The target is a bacterial BrnT family toxin.

Target sequence: MDRLTGITGFQWDEGNLSKNPGKHGVANSESEDIFFNEPLIVADDMKHSGIERRWFALGKTNAERRLFVVFTIRKDKIRIISSRDMNRKEQNSYEKAEKNSSGIQD

Starting minibinder sequence: QERSVARAYNEMLRIAQENEANGEDGYLDELYRLRREVRRAAPDPRSGRLLDALFNVLIEKAKRAQ

In silico complex, binder last:
Amino acid sequence: MDRLTGITGFQWDEGNLSKNPGKHGVANSESEDIFFNEPLIVADDMKHSGIERRWFALGKTNAERRLFVVFTIRKDKIRIISSRDMNRKEQNSYEKAEKNSSGIQD
Amino acid sequence: QERSVARAYNEMLRIAQENEANGEDGYLDELYRLRREVRRAAPDPRSGRLLDALFNVLIEKAKRAQ
């Protein structure tokens, strides 16, 4: 049984394996999904001034669930820190990106 | 800029999805080629680190598909 199963390129350990499923009801595979589904919005998380640089991503799962994900980078791997459903402002921004990505206009 | 990074990554996602949908193998070489092109155009080291991590995830997935 693959307890730390994930696509190579993500860093999971006891420090982050159960945090988001327990707190936000987001499976770890859902957090990984968003990096493989267009569109992905990525930006610097300037609110965090700690020792380790953070980014956030807006994306969707394979089942079209829309997530806000905070992550950092450790030795070329993505470490998921926090995952939750998008709020209203985030959804609005993401919907604009989806329209531009599809190339369809009203 | 970070807008440029997101655009580049989404283009690689589109290419990967199209090749998977068409049942094509060997698009890994295309991903490496695009990686070099986009990395060469990265405006700063910070964008470079982000691109490296994002490309790594996509490339590793493509490797497992082969």

Every structure and effect described here was predicted, and no binding measurement was involved.

Trial 1 introduced E2M and R64E into the starting design and gave a poorer predicted binder. Binder E2, in a loop, had lain against target A43 and D44 and hydrogen-bonded to the D44 backbone. Binder R64, in helix 3, had hydrogen-bonded to the backbone of target G6, a bond that glutamate cannot donate. The variant could not be placed reliably, so neither substitution could be singled out, and the starting design remained the baseline.

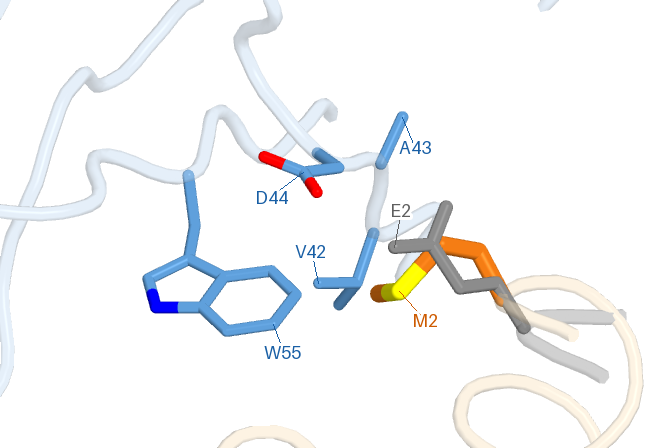
E2M is shown near target V42, A43, D44 and W55, with the old side chain gray, the new one orange and target residues blue. These views use one predicted model apiece and draw its polar contacts as dashes; the text goes by what most predictions agree on, which may be fewer bonds.

Trial 2 combined Q17R, R46D and N56A, and the modelled interaction got stronger. In helix 3, binder R46 had formed a salt bridge with target D44 but sat close to the positive target R53. The new D46 paired with R53 instead and rested against target W55, while binder E2 also gained a salt bridge to R53. R17 and A56 gave up hydrogen bonds to the backbones of target F36 and D76, respectively. Turning repulsion from R53 into attraction may have helped, though it was not tested alone. All three substitutions entered the baseline.

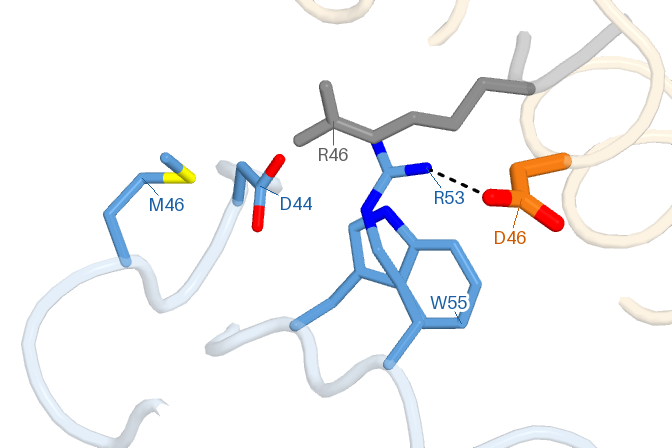
R46D is shown with target D44, M46, R53 and W55.

Trial 3, L13P with R14K, was less likely to bind, by the model. Binder L13 in helix 1 had leaned on target F36, whereas proline only brushed target E38, and K14 made no lasting contact. Binder V57 also lost target I7, G9 and I78. Proline lacks a backbone NH and may have distorted the helix. The baseline was kept.

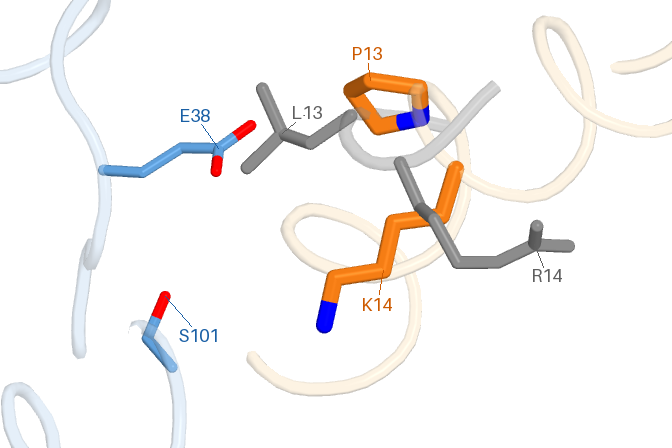
L13P and R14K are shown with target E38 and S101, the old binder overlaid on the new pose.

In trial 4, R49N and R64E weakened the modelled interaction. These helix 3 arginines had hydrogen-bonded to the target backbone, R49 at I73 and R64 at G6, and had lain along target I73 and I7, respectively. Shorter side chains may have been unable to do either job, but the variant had no dependable pose in which to check. Both substitutions were dropped.

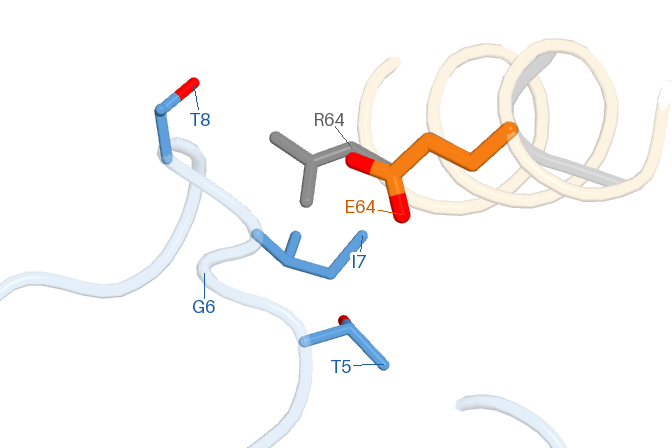
R64E is shown with target T5, G6, I7 and T8, the variant overlaid on the earlier design's pose.

Trial 5 made the single substitution V38A and produced a much better predicted binder. Position 38, in binder helix 2, had no steady contact with the target before or after. Elsewhere, binder L50 gained contacts with target V42 and I73. Alanine favors helices more than valine does and may have adjusted how the bundle sat, though the contacts did not establish a cause. A38 was carried forward.

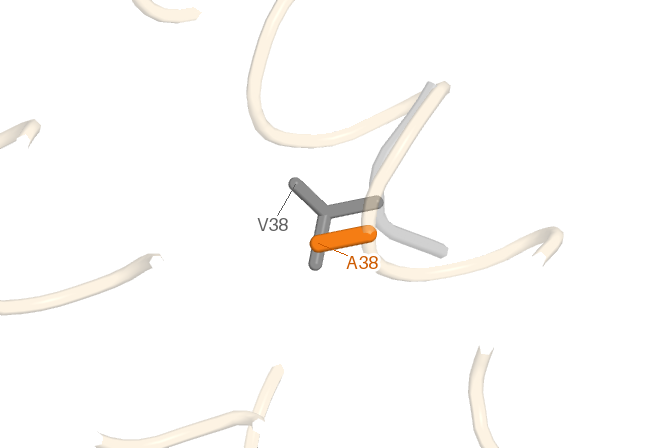
V38A is shown, with no target residue near enough to be drawn.

Trial 6 paired A53G with L58I, and the design was far less likely to bind, by the model. The methyl group of binder A53 had rested on target I73, while glycine only grazed I73, D76 and I78. I58 lost the faint contact that L58 had made with target F36, and binder D52 came near the like charge of target D76. Lost nonpolar contact and a more flexible helix 3 were plausible causes. The baseline stayed.

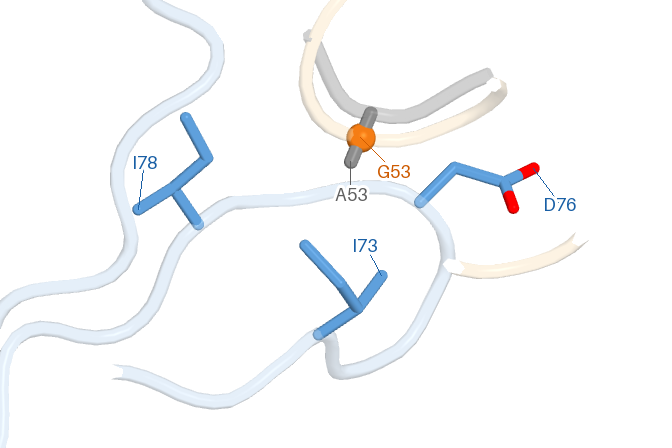
A53G is shown with target I73, D76 and I78.

With Y9N, D46Q and V57I in trial 7, the modelled interaction got much weaker. Binder Y9 had hydrogen-bonded to the backbone of target F35 and lain against L40, D46 had paired with target R53, and V57 had nestled among target I7, G9, F10, F36 and I78. The substitutions removed an aromatic ring, neutralized a charge and added bulk in a pocket. No trustworthy pose emerged to separate these effects, and none was kept.

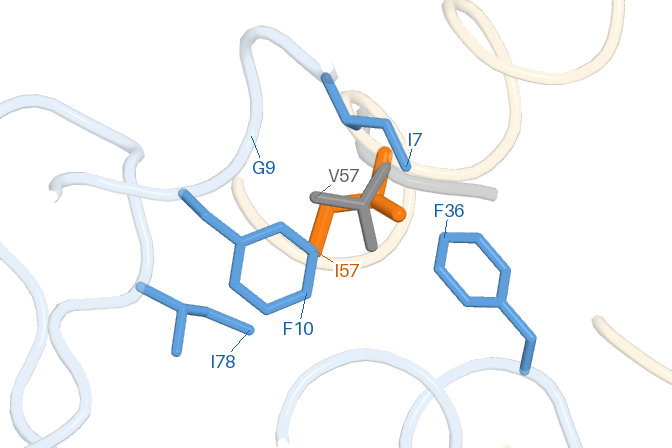
V57I is shown with target I7, G9, F10, F36 and I78.

Trial 8, L13M with R14A, yielded a far poorer predicted binder. Binder L13 had sat against target F36 and E38, but methionine only skimmed F35 and E38. Position 14 touched target E38 lightly as either residue. Binder R49 and E60 also lost hydrogen bonds to the target backbone. Branched leucine may have fitted beside F36 better than flexible methionine, although R14A could have contributed. The baseline was unchanged.

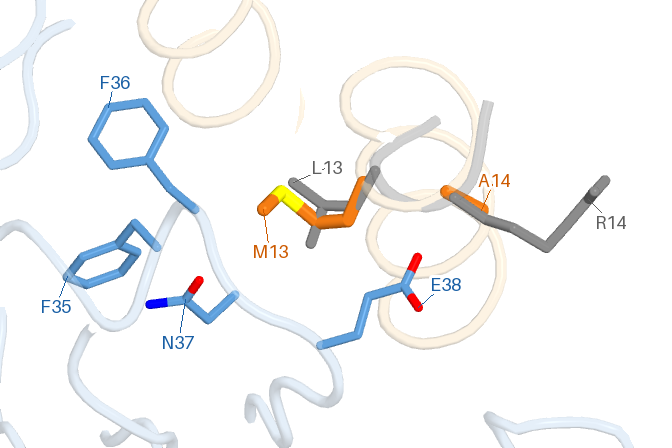
L13M and R14A are shown with target F35, F36, N37 and E38.

Trial 9 brought in L13F and L50N, leaving the design much less likely to bind, by the model. Binder L50 had covered a hydrophobic patch formed by target V42, W55, F71 and I73, a poor setting for a polar amide. Phenylalanine may also have been too bulky for the place L13 had held beside target F36 and E38. With the pose uncertain, both explanations remained inferences, and the pair was discarded.

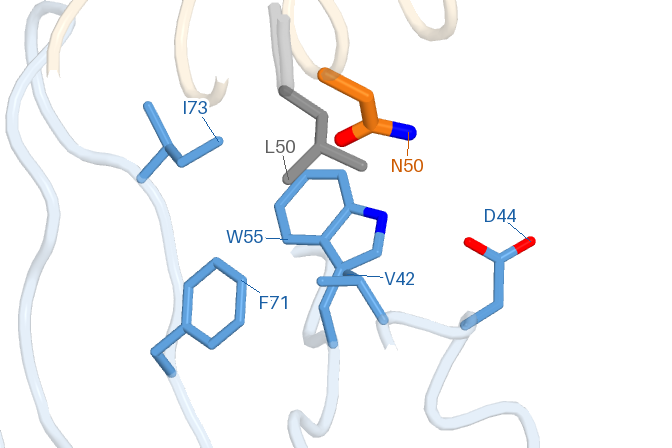
L50N is shown with target V42, D44, W55, F71 and I73, the variant overlaid on the earlier design's pose.

In trial 10, A6I and S47E gave a better predicted binder. In helix 1, binder A6 had scarcely reached target L40 and V42, whereas the larger isoleucine settled against V42. E47 made only light contact with target R53 and W55. Binder R3 gained a salt bridge to target D44 and a contact with W55, despite nearing R53, while binder L50 let go of V42 and I73. Better hydrophobic filling and the new charge pair may both have helped. The two substitutions joined the baseline.

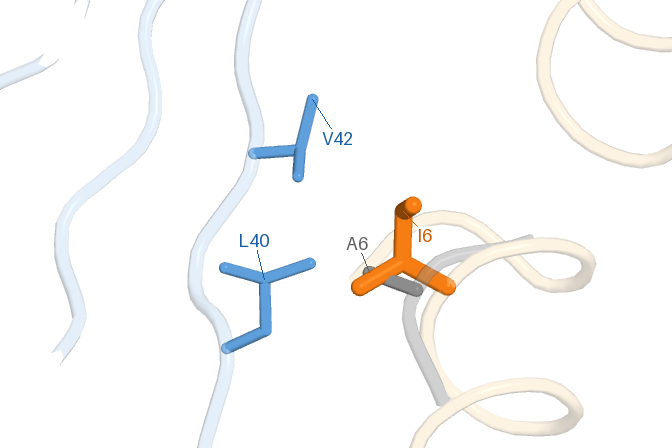
A6I is shown with target L40 and V42.

Trial 11 changed only V57S, and the modelled interaction weakened sharply. Binder V57 had filled the pocket lined by target I7, G9, F10, F36 and I78, and serine retained only F36. Nearby, binder E60 lost its contact with target I7 and its hydrogen bond to the T8 backbone. A small polar side chain apparently left this largely nonpolar pocket underfilled. Valine was retained.

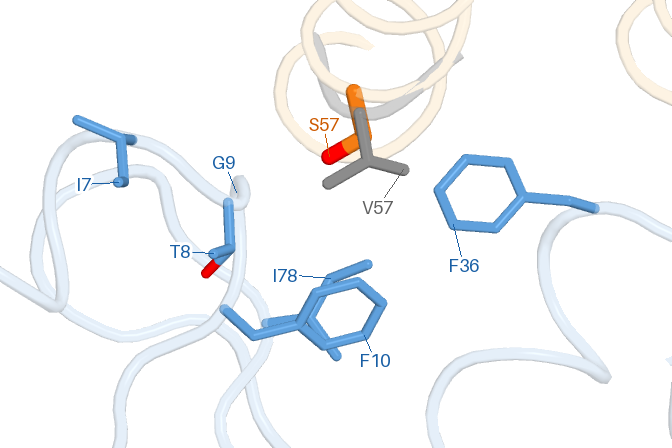
V57S is shown with target I7, T8, G9, F10, F36 and I78.

The R14Q and R17L variant of trial 12 was a much poorer predicted binder. Q14 still lay against target E38, as R14 had. Binder R17, however, had formed a salt bridge with E38 in this baseline, and leucine merely grazed target F36. Binder V57 also slipped from target I7 and I78. Removing positive charge beside E38 was a likely cause, though the two substitutions were not separated. Both arginines stayed.

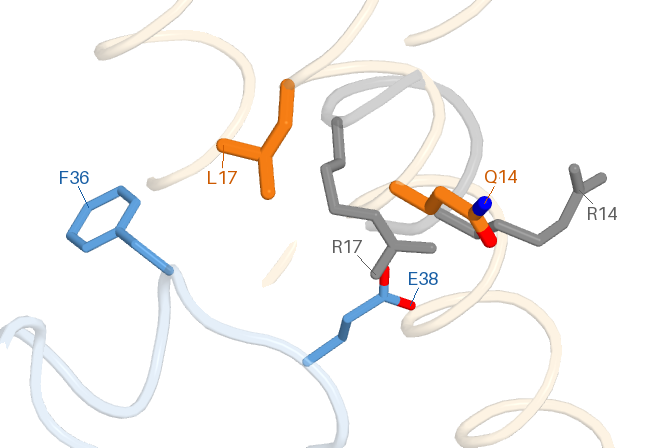
R14Q and R17L are shown with target F36 and E38.

Trial 13 tested Y9M alone, which made binding far less likely, by the model. Methionine could not reproduce the hydrogen bond from binder Y9 to the target F35 backbone, and it made only glancing contact with target L40 and V42. The pose shifted, with binder N10 losing its hydrogen bond to the L40 backbone and binder L13 leaving target F36. The tyrosine's ring and hydroxyl seemed to hold helix 1 in position, and it remained in the baseline.

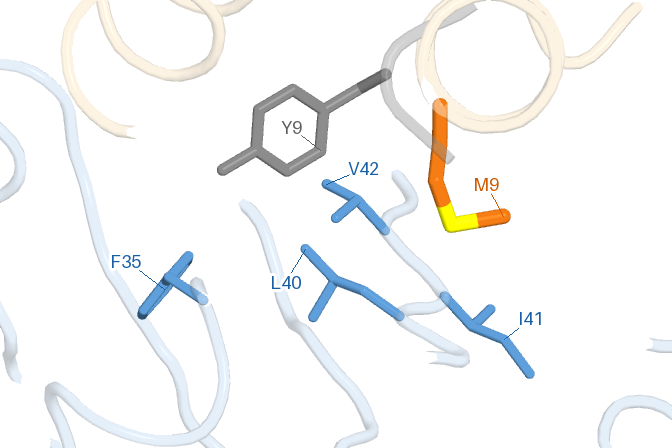
Y9M is shown with target F35, L40, I41 and V42.

Trial 14 combined Y9Q, E60S and R64T, and the modelled interaction became far weaker. Binder E60 had hydrogen-bonded to both the backbone and side chain of target T8, and R64 to the G6 backbone, with both lying along I7. Serine and threonine were probably too short to do the same, and the tyrosine against target L40 was gone too. The model found no convincing placement, and the baseline stood.

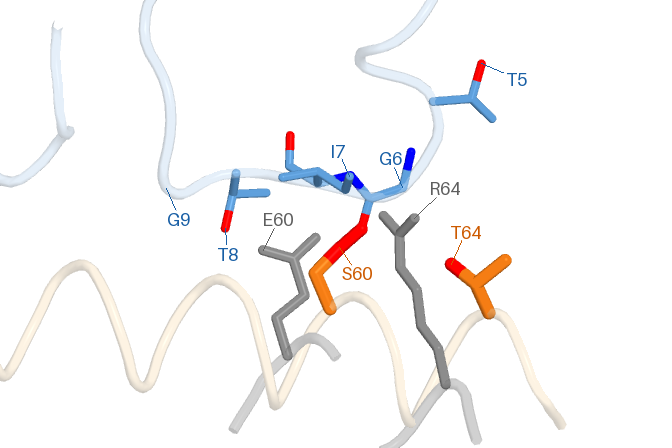
E60S and R64T are shown with target T5, G6, I7, T8 and G9.

In trial 15, I6T and V57I gave a poorer predicted binder. Binder T6 touched target I41 in place of V42. I57 kept all of valine's pocket contacts and added target F35, so more contact here did not ensure a better design. The polar threonine may have cost hydrophobic burial, or isoleucine may have crowded the pocket. Neither was adopted.

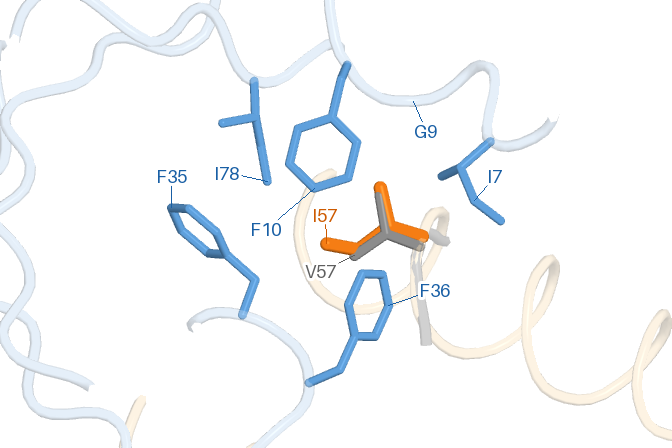
V57I is shown with target I7, G9, F10, F35, F36 and I78.

Trial 16, with L50A, L54M and R64E, was much less likely to bind, by the model. Along binder helix 3, L50 had rested on target W55 and F71, L54 on F35, and R64 on I7 while bonding to the G6 backbone. Alanine probably left the aromatic patch uncovered. As in the earlier variants carrying R64E, the pose was unreliable, but that substitution was never tested alone. The baseline was retained.

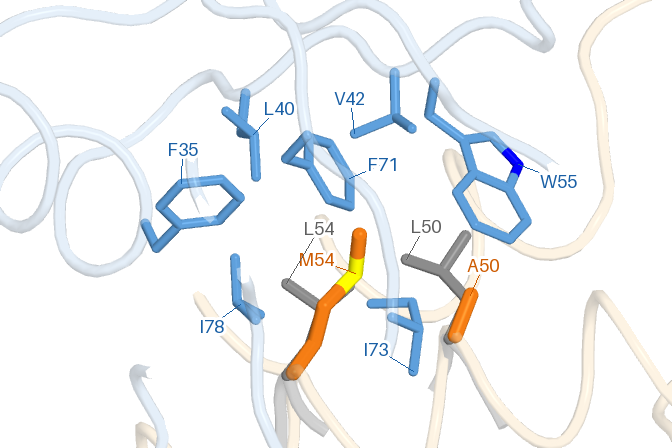
L50A and L54M are shown with target F35, L40, V42, W55, F71, I73 and I78.

Trial 17 introduced E18K, R49A and L50V and greatly weakened the modelled interaction. Binder position 18 stayed clear of the target, position 49 still just brushed target I73, and V50 kept W55 and F71 while adding I73. These local contacts did not explain the drop. Elsewhere, binder R17 lost its salt bridge to target E38, possibly because K18 altered the nearby charge, and binder R3 left W55. The substitutions were not kept.

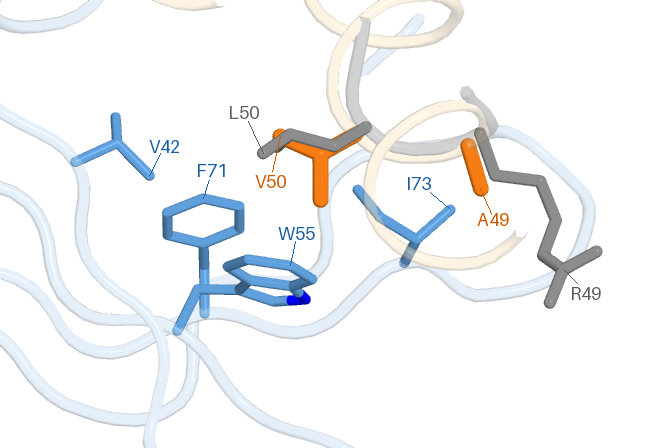
L50V and R49A are shown with target V42, W55, F71 and I73.

The best design overall came from trial 10 and carried A6I, Q17R, V38A, R46D, S47E and N56A. It was a far better predicted binder than the start, with a confidently modelled interface.

Final minibinder sequence: QERSVIRAYNEMLRIARENEANGEDGYLDELYRLRREARRAAPDPDEGRLLDALFAVLIEKAKRAQ

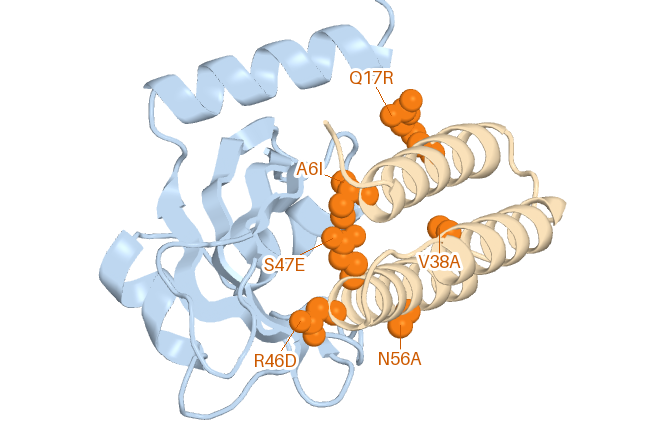
The final complex is shown with the target pale blue, the binder pale orange and side chains that differ from the start as orange spheres.

For this target, the predictions favored a nonpolar core presented by binder helices 1 and 3. The clearest evidence, from single substitutions, supported tyrosine at binder position 9, bonding to the target F35 backbone, and valine at 57, in the pocket between target F10, F36 and I78. Alanine at 38 also helped on its own, away from the interface. Combined substitutions suggested isoleucine at 6 against target V42, leucine at 13 against F36, leucine at 50 over W55 and F71, and alanine at 53 against I73. Binder L54 completed this surface at target F35.

Around that core, the predictions favored complementary charges: binder R17 beside target E38, binder D46 facing target R53, and binder R3 reaching target D44. They also favored keeping N10, E60 and R64, which bonded to the target backbone at L40, T8 and G6, respectively. Designs fared worse with small or polar residues replacing the larger core side chains, with proline or glycine in the contacting helices, or without the arginine at 64, although most of that evidence came from substitutions made together.